Mutating a minibinder against Bacillus RecU

The target is the Holliday junction resolvase RecU from Bacillus.

Target sequence: MKKNNGLSLEHTINKSNEIYKQKSRALITKRSTPIQVLKSKGKQIISGLYAKKSTVDYEGIYNGYAVAFEAKSTINSSSFPLKNIYEHQISYLEQAEKMGALCFFLLEFRTLNIVYLMPFKVVHGYIKRAQQGYRKSIPLNECNLYGYKVCNQKEIPLDYLPYVDELINDQKYS

Starting binder sequence: SEDDAVLDAYLALGPDDPFVRLLSHVGRVPAMRKFRQLRAEGKSPDEARLELAEWALNSPAVSPENLPEARRLYEAIAAE

Nothing here was measured: the structures and the effects of the mutations all come from a structure prediction model.

1. R33->M + K34->I makes predicted binding far weaker than for the starting design. In the binder's third helix, R33 hydrogen-bonds to the backbone of target N144, L145 and G147 and rests against L145, while binder K34 only grazes L145. The variant cannot be placed reliably on the target. Methionine cannot donate those hydrogen bonds, which is a likely cause, though the two mutations are not separated.

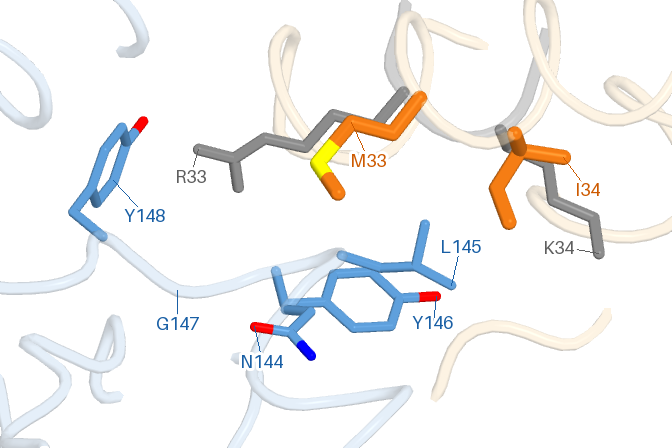
R33->M + K34->I laid onto the earlier pose near target N144 to Y148, with old side chains gray, new ones orange and target residues blue. Dashes in these pictures mark polar contacts in a single prediction; the text follows the consensus of the predictions, so the two can differ.

2. With H25->Y + S59->K, predicted affinity is much lower. Binder H25 has a backbone hydrogen bond with target K121, and the binder's loop residue S59 hydrogen-bonds to target Y146. The model finds no convincing complex afterward. A backbone bond can in principle survive a side chain swap, so suspicion falls more on the long, charged lysine replacing a small serine.

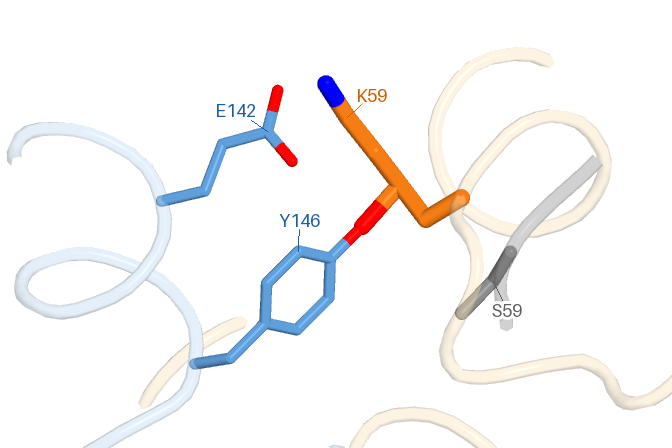
S59->K, with target E142 and Y146.

3. V29->I + S59->N is less likely to bind, by the model. Binder V29 lies against target Y148, and isoleucine adds bulk there. Asparagine can hydrogen-bond, but its polar atoms sit farther out than the serine hydroxyl that meets target Y146. Either could disturb the fit, and the variant's placement is too uncertain to tell.

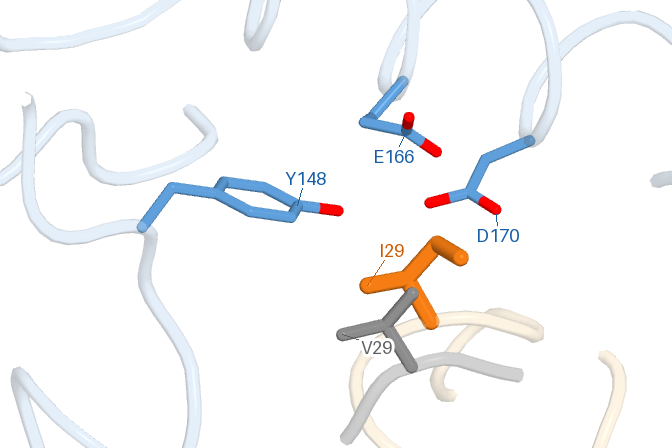
V29->I, with target Y148, E166 and D170.

4. G27->Y + R28->K + N58->Y + P60->E weakens predicted binding greatly, leaving no dependable complex. Binder G27 and R28 hardly reach the target, but N58 has a backbone hydrogen bond with target R129, and P60 nestles against target G125, Y126 and R129. Trading that rigid, nonpolar ring for a flexible acid plausibly costs both packing and loop shape, although any of the four mutations may contribute.

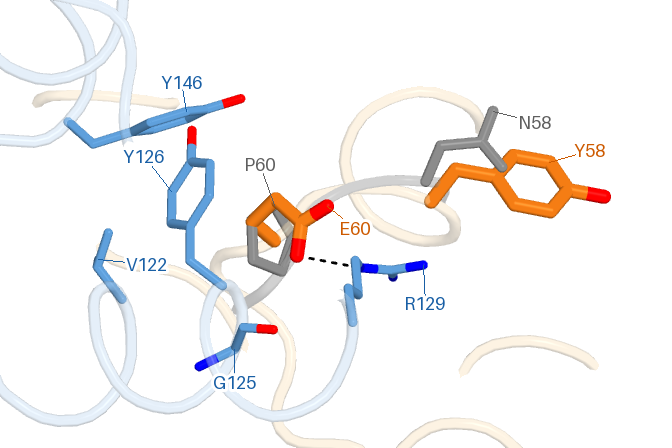
P60->E and N58->Y, with target V122, G125, Y126, R129 and Y146.

5. L13->A + P45->R raises predicted affinity and replaces the starting design as the running best. These positions, in the binder's first and fourth helices, make no lasting contact with the target before or after. Elsewhere, binder Q37 and W55 gain hydrogen bonds to target N141 and E142, respectively, while binder V29 leaves target Y148 and binder P60 leaves target R129. The benefit seems indirect, perhaps a shift in how the helices sit.

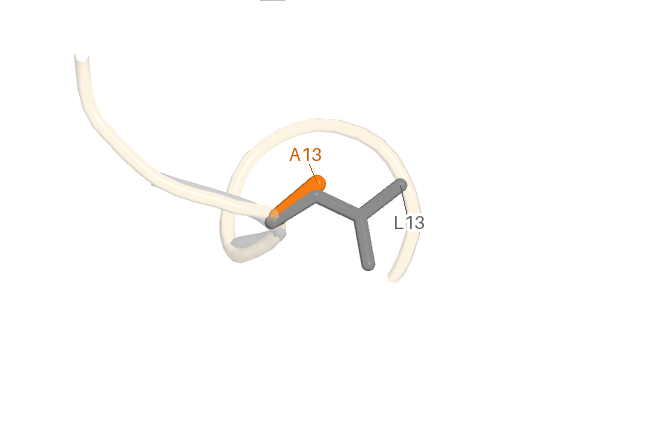
L13->A, with the old binder laid onto the new pose and no target residue close enough to draw.

6. For V29->E + P64->E, predicted binding is stronger, and both mutations carry forward. Binder V29 only skims target D170 in the running best, whereas E29 lies against target Y148. In the binder's fifth helix, P64 rests on target K128, and E64 instead hydrogen-bonds to target Q132, whose amide suits a carboxylate partner. Binder W55 gains a hydrogen bond to target Y146, binder S59 settles against that ring, and binder R28 gains a backbone hydrogen bond with target D170. The bonds to target N141 and E142 disappear, as does binder V26's contact with Y146. Neither glutamate can be credited alone.

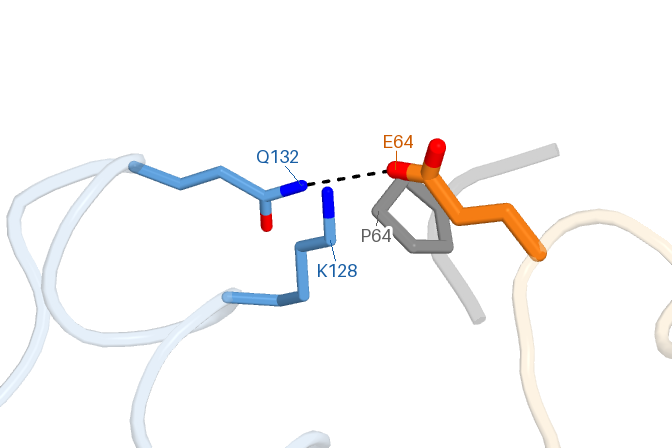
P64->E, with target K128 and Q132.

7. K34->L + P60->S is far less likely to bind, by the model. In the running best, binder K34 leans on target L145, and binder P60 fits against target G125, Y126, R129 and Y146. No trustworthy arrangement emerges for the variant. Leucine could reasonably keep a nonpolar contact with L145, so losing proline's ring and stiffness is the likelier explanation.

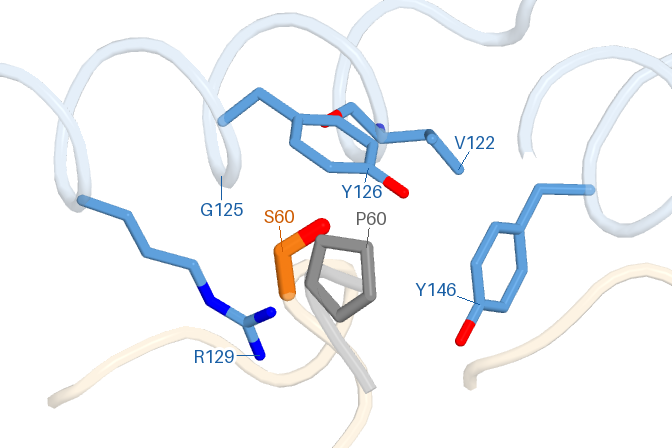
P60->S laid onto the earlier pose, with target V122, G125, Y126, R129 and Y146.

8. A31->I + S59->D lowers predicted affinity sharply. Binder A31 has no regular target partner, while S59 sits against target Y146 and has a backbone hydrogen bond with target R129. The model cannot settle on a binding mode for the variant. Aspartate may be costly because it puts a charge against an aromatic ring, where access to water is probably limited.

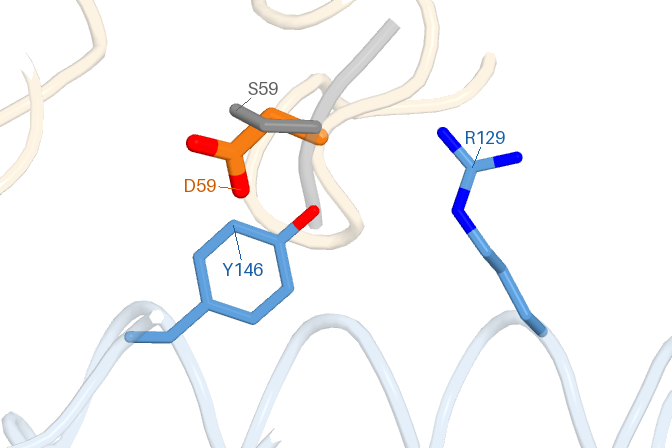
S59->D, with target R129 and Y146.

9. D8->E leaves predicted binding about the same and is not kept. This position in the binder's first helix makes no sustained target contact with either side chain, and the charge is unchanged.

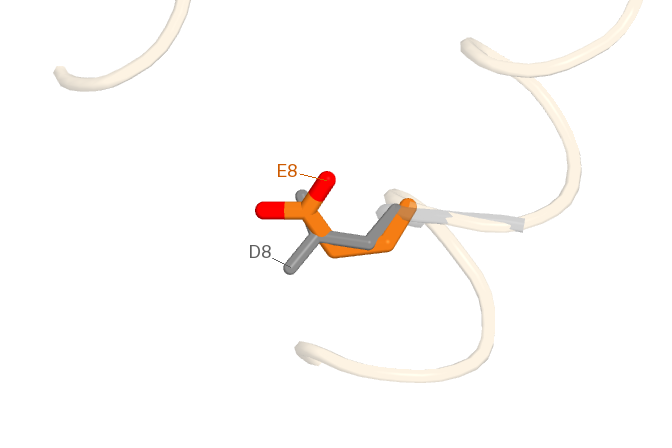
D8->E, with no target residue close enough to draw.

10. With R28->P + R33->P + W55->Y + S59->M, predicted binding is much weaker, and no reliable complex remains. All four positions touch the target: R28 at D170, R33 along the backbone of N144, L145 and G147, W55 at L145 and Y146, and S59 at R129 and Y146. Prolines may also distort the binder's third helix, and tyrosine offers less surface than tryptophan. The damage cannot be assigned to one mutation.

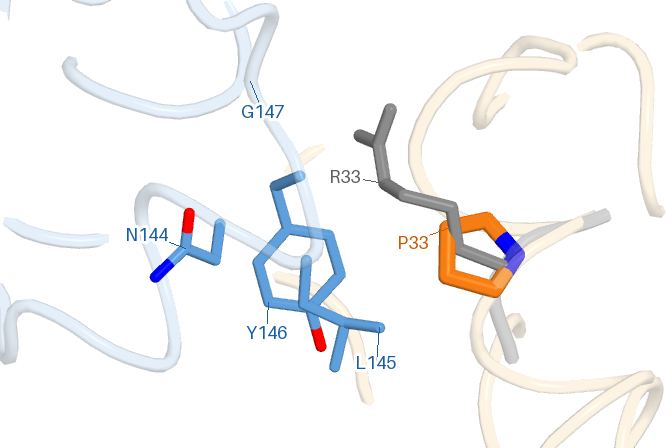
R33->P laid onto the earlier pose, with target N144, L145, Y146 and G147.

11. After E80->Q, predicted affinity is essentially unchanged, so the running best stays. The binder's last residue has no stable target contact as either acid or amide. Binder E29 comes near the similarly charged target E166 in this variant, without an evident net cost.

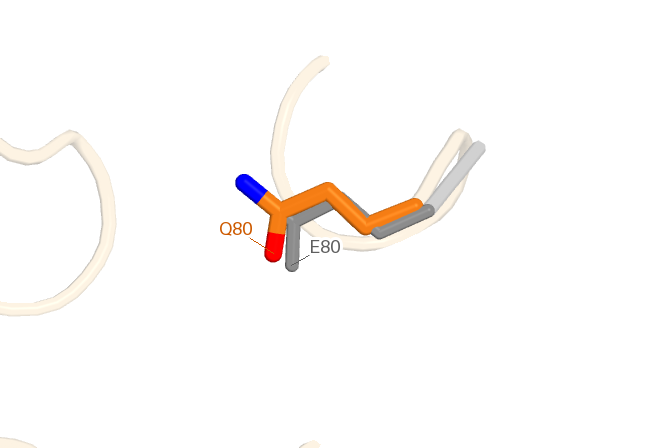
E80->Q, with no target residue within drawing range.

12. D8->E + L57->F + L67->E + A76->R is more likely to bind, by the model, and becomes the running best. None of these positions, spread over the binder's first, fourth and fifth helices, holds a target contact before or after, and binder E64 even loses its hydrogen bond to target Q132. The contacts do not explain the gain. D8->E was neutral alone, which points to the other mutations or to the combination.

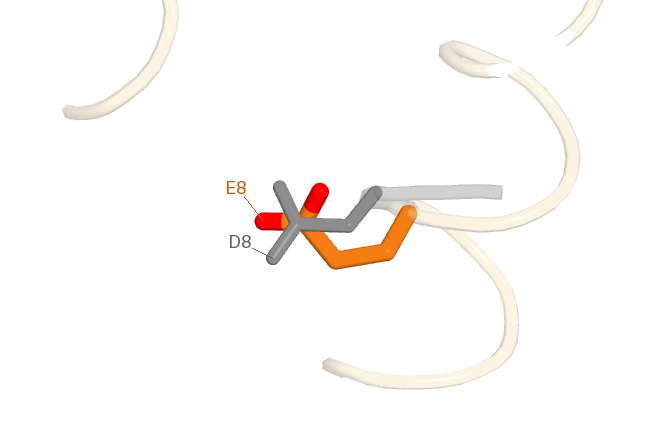
D8->E, with no target residue near enough to appear.

13. H25->F + R33->S gives far lower predicted affinity, with no well-defined placement on the target. Binder H25 has its backbone hydrogen bond with target K121 beforehand, and phenylalanine might be able to retain it. Serine, however, is probably too short to replace R33 along the backbone of target N144, L145 and G147. That reading agrees with variant 1, though R33 again changes in company.

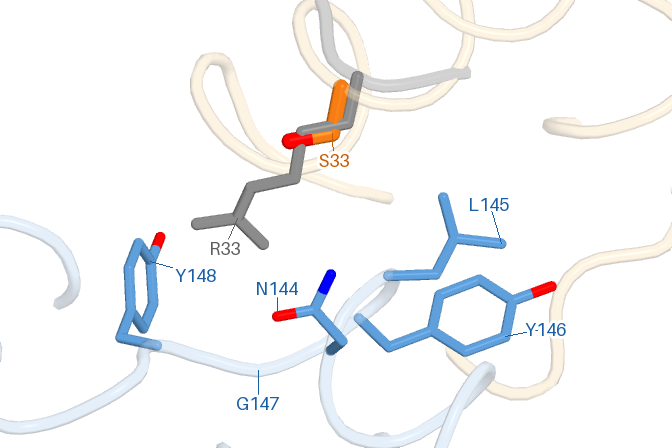
R33->S, with target N144 to Y148.

14. E65->R makes predicted binding weaker. E65, in the binder's fifth helix, has no consistent target contact, but the arginine brings a positive charge close to target K98. Repulsion is the natural inference, and this single mutation shows that a position without a partner can still matter.

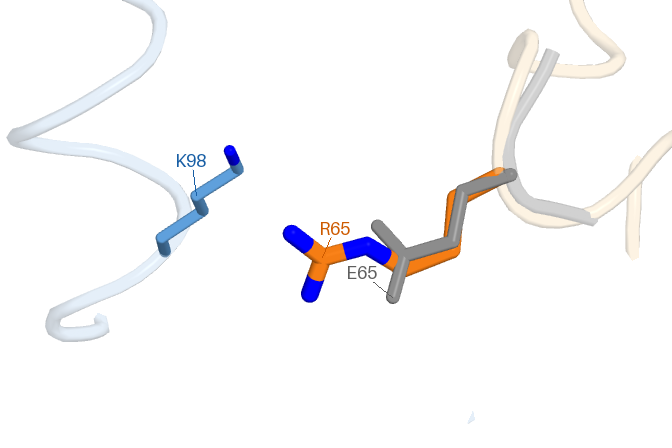
E65->R, with target K98.

15. H25->R + E64->R is much less likely to bind, by the model. Binder position 25 loses its backbone hydrogen bond with target K121 and only brushes that lysine. Position 64 goes from a glancing contact with target Q132 to one with target K128. Binder R28 also loses its bond with target D170, and binder S59 its packing against target Y146. Both arginines end up near lysines, so unfavorable charge is again plausible.

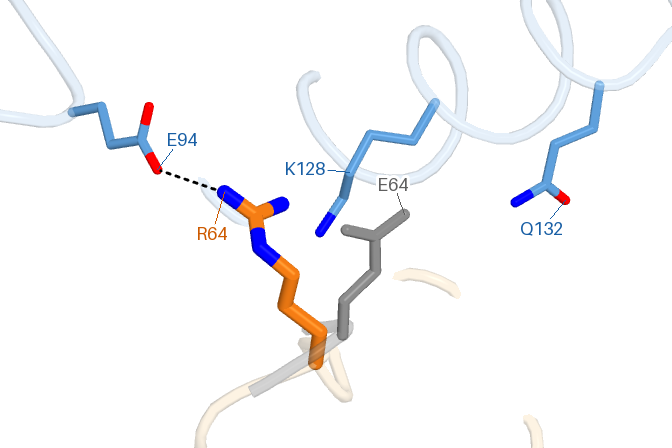
E64->R, with target E94, K128 and Q132.

16. For V26->P + E29->L + P60->L + A61->F, predicted affinity is far lower, and the model offers no credible complex. In the running best, binder V26 has no persistent partner, E29 meets target Y148, P60 meets target G125, Y126, R129 and Y146, and A61 meets target K121. Proline may disrupt the binder's second helix, and two larger side chains may crowd the loop, but these effects cannot be separated.

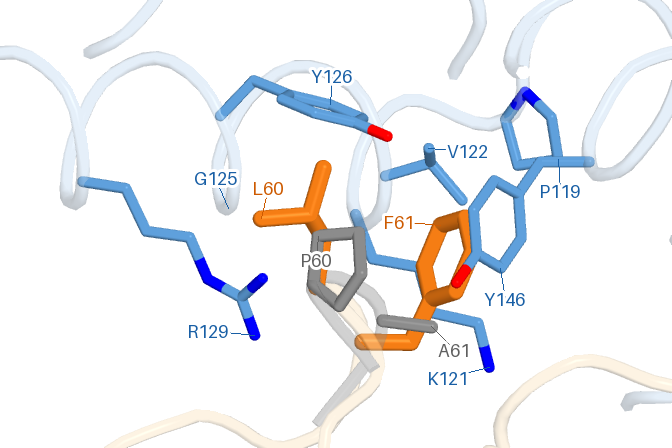
P60->L and A61->F laid onto the earlier pose, with target residues including K121, V122, Y126 and Y146.

17. A61->L strengthens predicted binding and is carried forward. Alanine in this binder loop reaches only target K121, whereas leucine also reaches V122 and Y146, probably filling out a nonpolar patch. Hydrogen bonds return from binder Q37, W55 and S59 to target N141, E142 and Y146, respectively. Binder H25 and R28 lose their backbone bonds to the target and E29 leaves target Y148, so those contacts appear dispensable here.

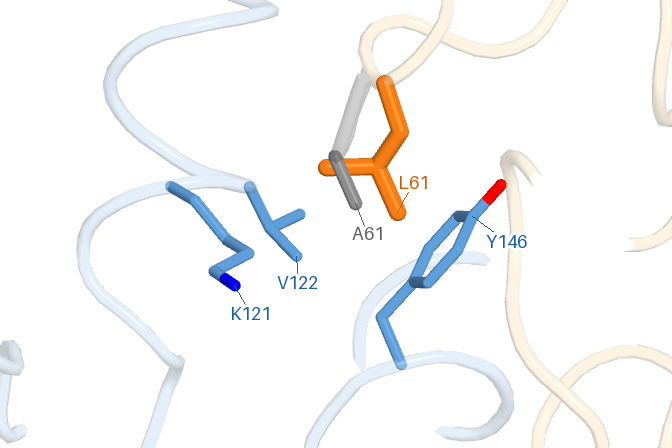
A61->L, with target K121, V122 and Y146.

18. With R33->L + L61->E, predicted binding is far weaker, and the binder's position becomes uncertain. Leucine at 33 has no side chain donors for the backbone of target N144, L145 and G147. Glutamate at 61 puts a charge where leucine covered target V122 and Y146, although target K121 is also nearby. Either change could account for the loss.

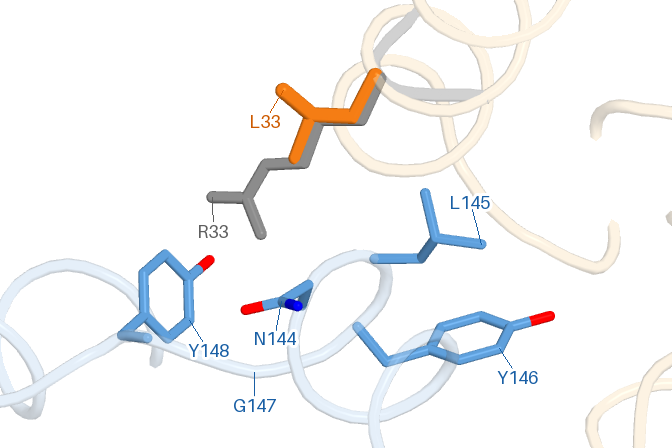
R33->L laid onto the earlier pose, with target N144 to Y148.

The best design overall is variant 17, with far higher predicted affinity than the start. It carries D8->E + L13->A + V29->E + P45->R + L57->F + A61->L + P64->E + L67->E + A76->R.

Final binder sequence: SEDDAVLEAYLAAGPDDPFVRLLSHVGREPAMRKFRQLRAEGKSRDEARLELAEWAFNSPLVSEENEPEARRLYERIAAE

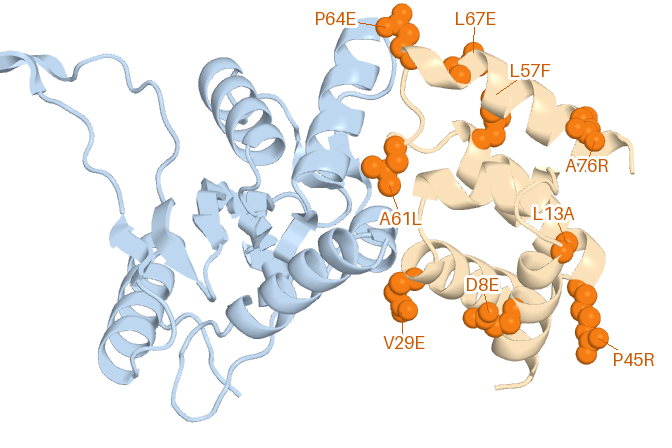
The whole final complex, with the target pale blue, the binder pale orange and the side chains that differ from the start as orange spheres.

The predictions favor a binder that surrounds target L145 and Y146 with nonpolar surface. Binder P30, K34 and the large aromatic W55 supply it, and leucine at 61 extends it to target K121 and V122. That leucine is the only improvement isolated by a single mutation. The predictions also favor keeping arginine at 33 to bond with the target backbone, a small serine at 59 to bond with target Y146, and proline at 60 against target G125 and Y126. Every variant that changes one of these three has weaker predicted binding, though each carries other mutations too.

Around that center, the preferred design has polar side chains that hydrogen-bond: binder Q37 to target N141, W55 to target E142 and E64 to target Q132. Binder N58, S59 and V62 have backbone hydrogen bonds with target R129, so the loop's shape is probably worth preserving. By the model, the things to avoid are arginine at binder 25, 64 or 65 near the target's lysines, charged residues at 59 to 61, and new prolines in the helices facing the target. Of those warnings, only the one for position 65 rests on a mutation tested alone.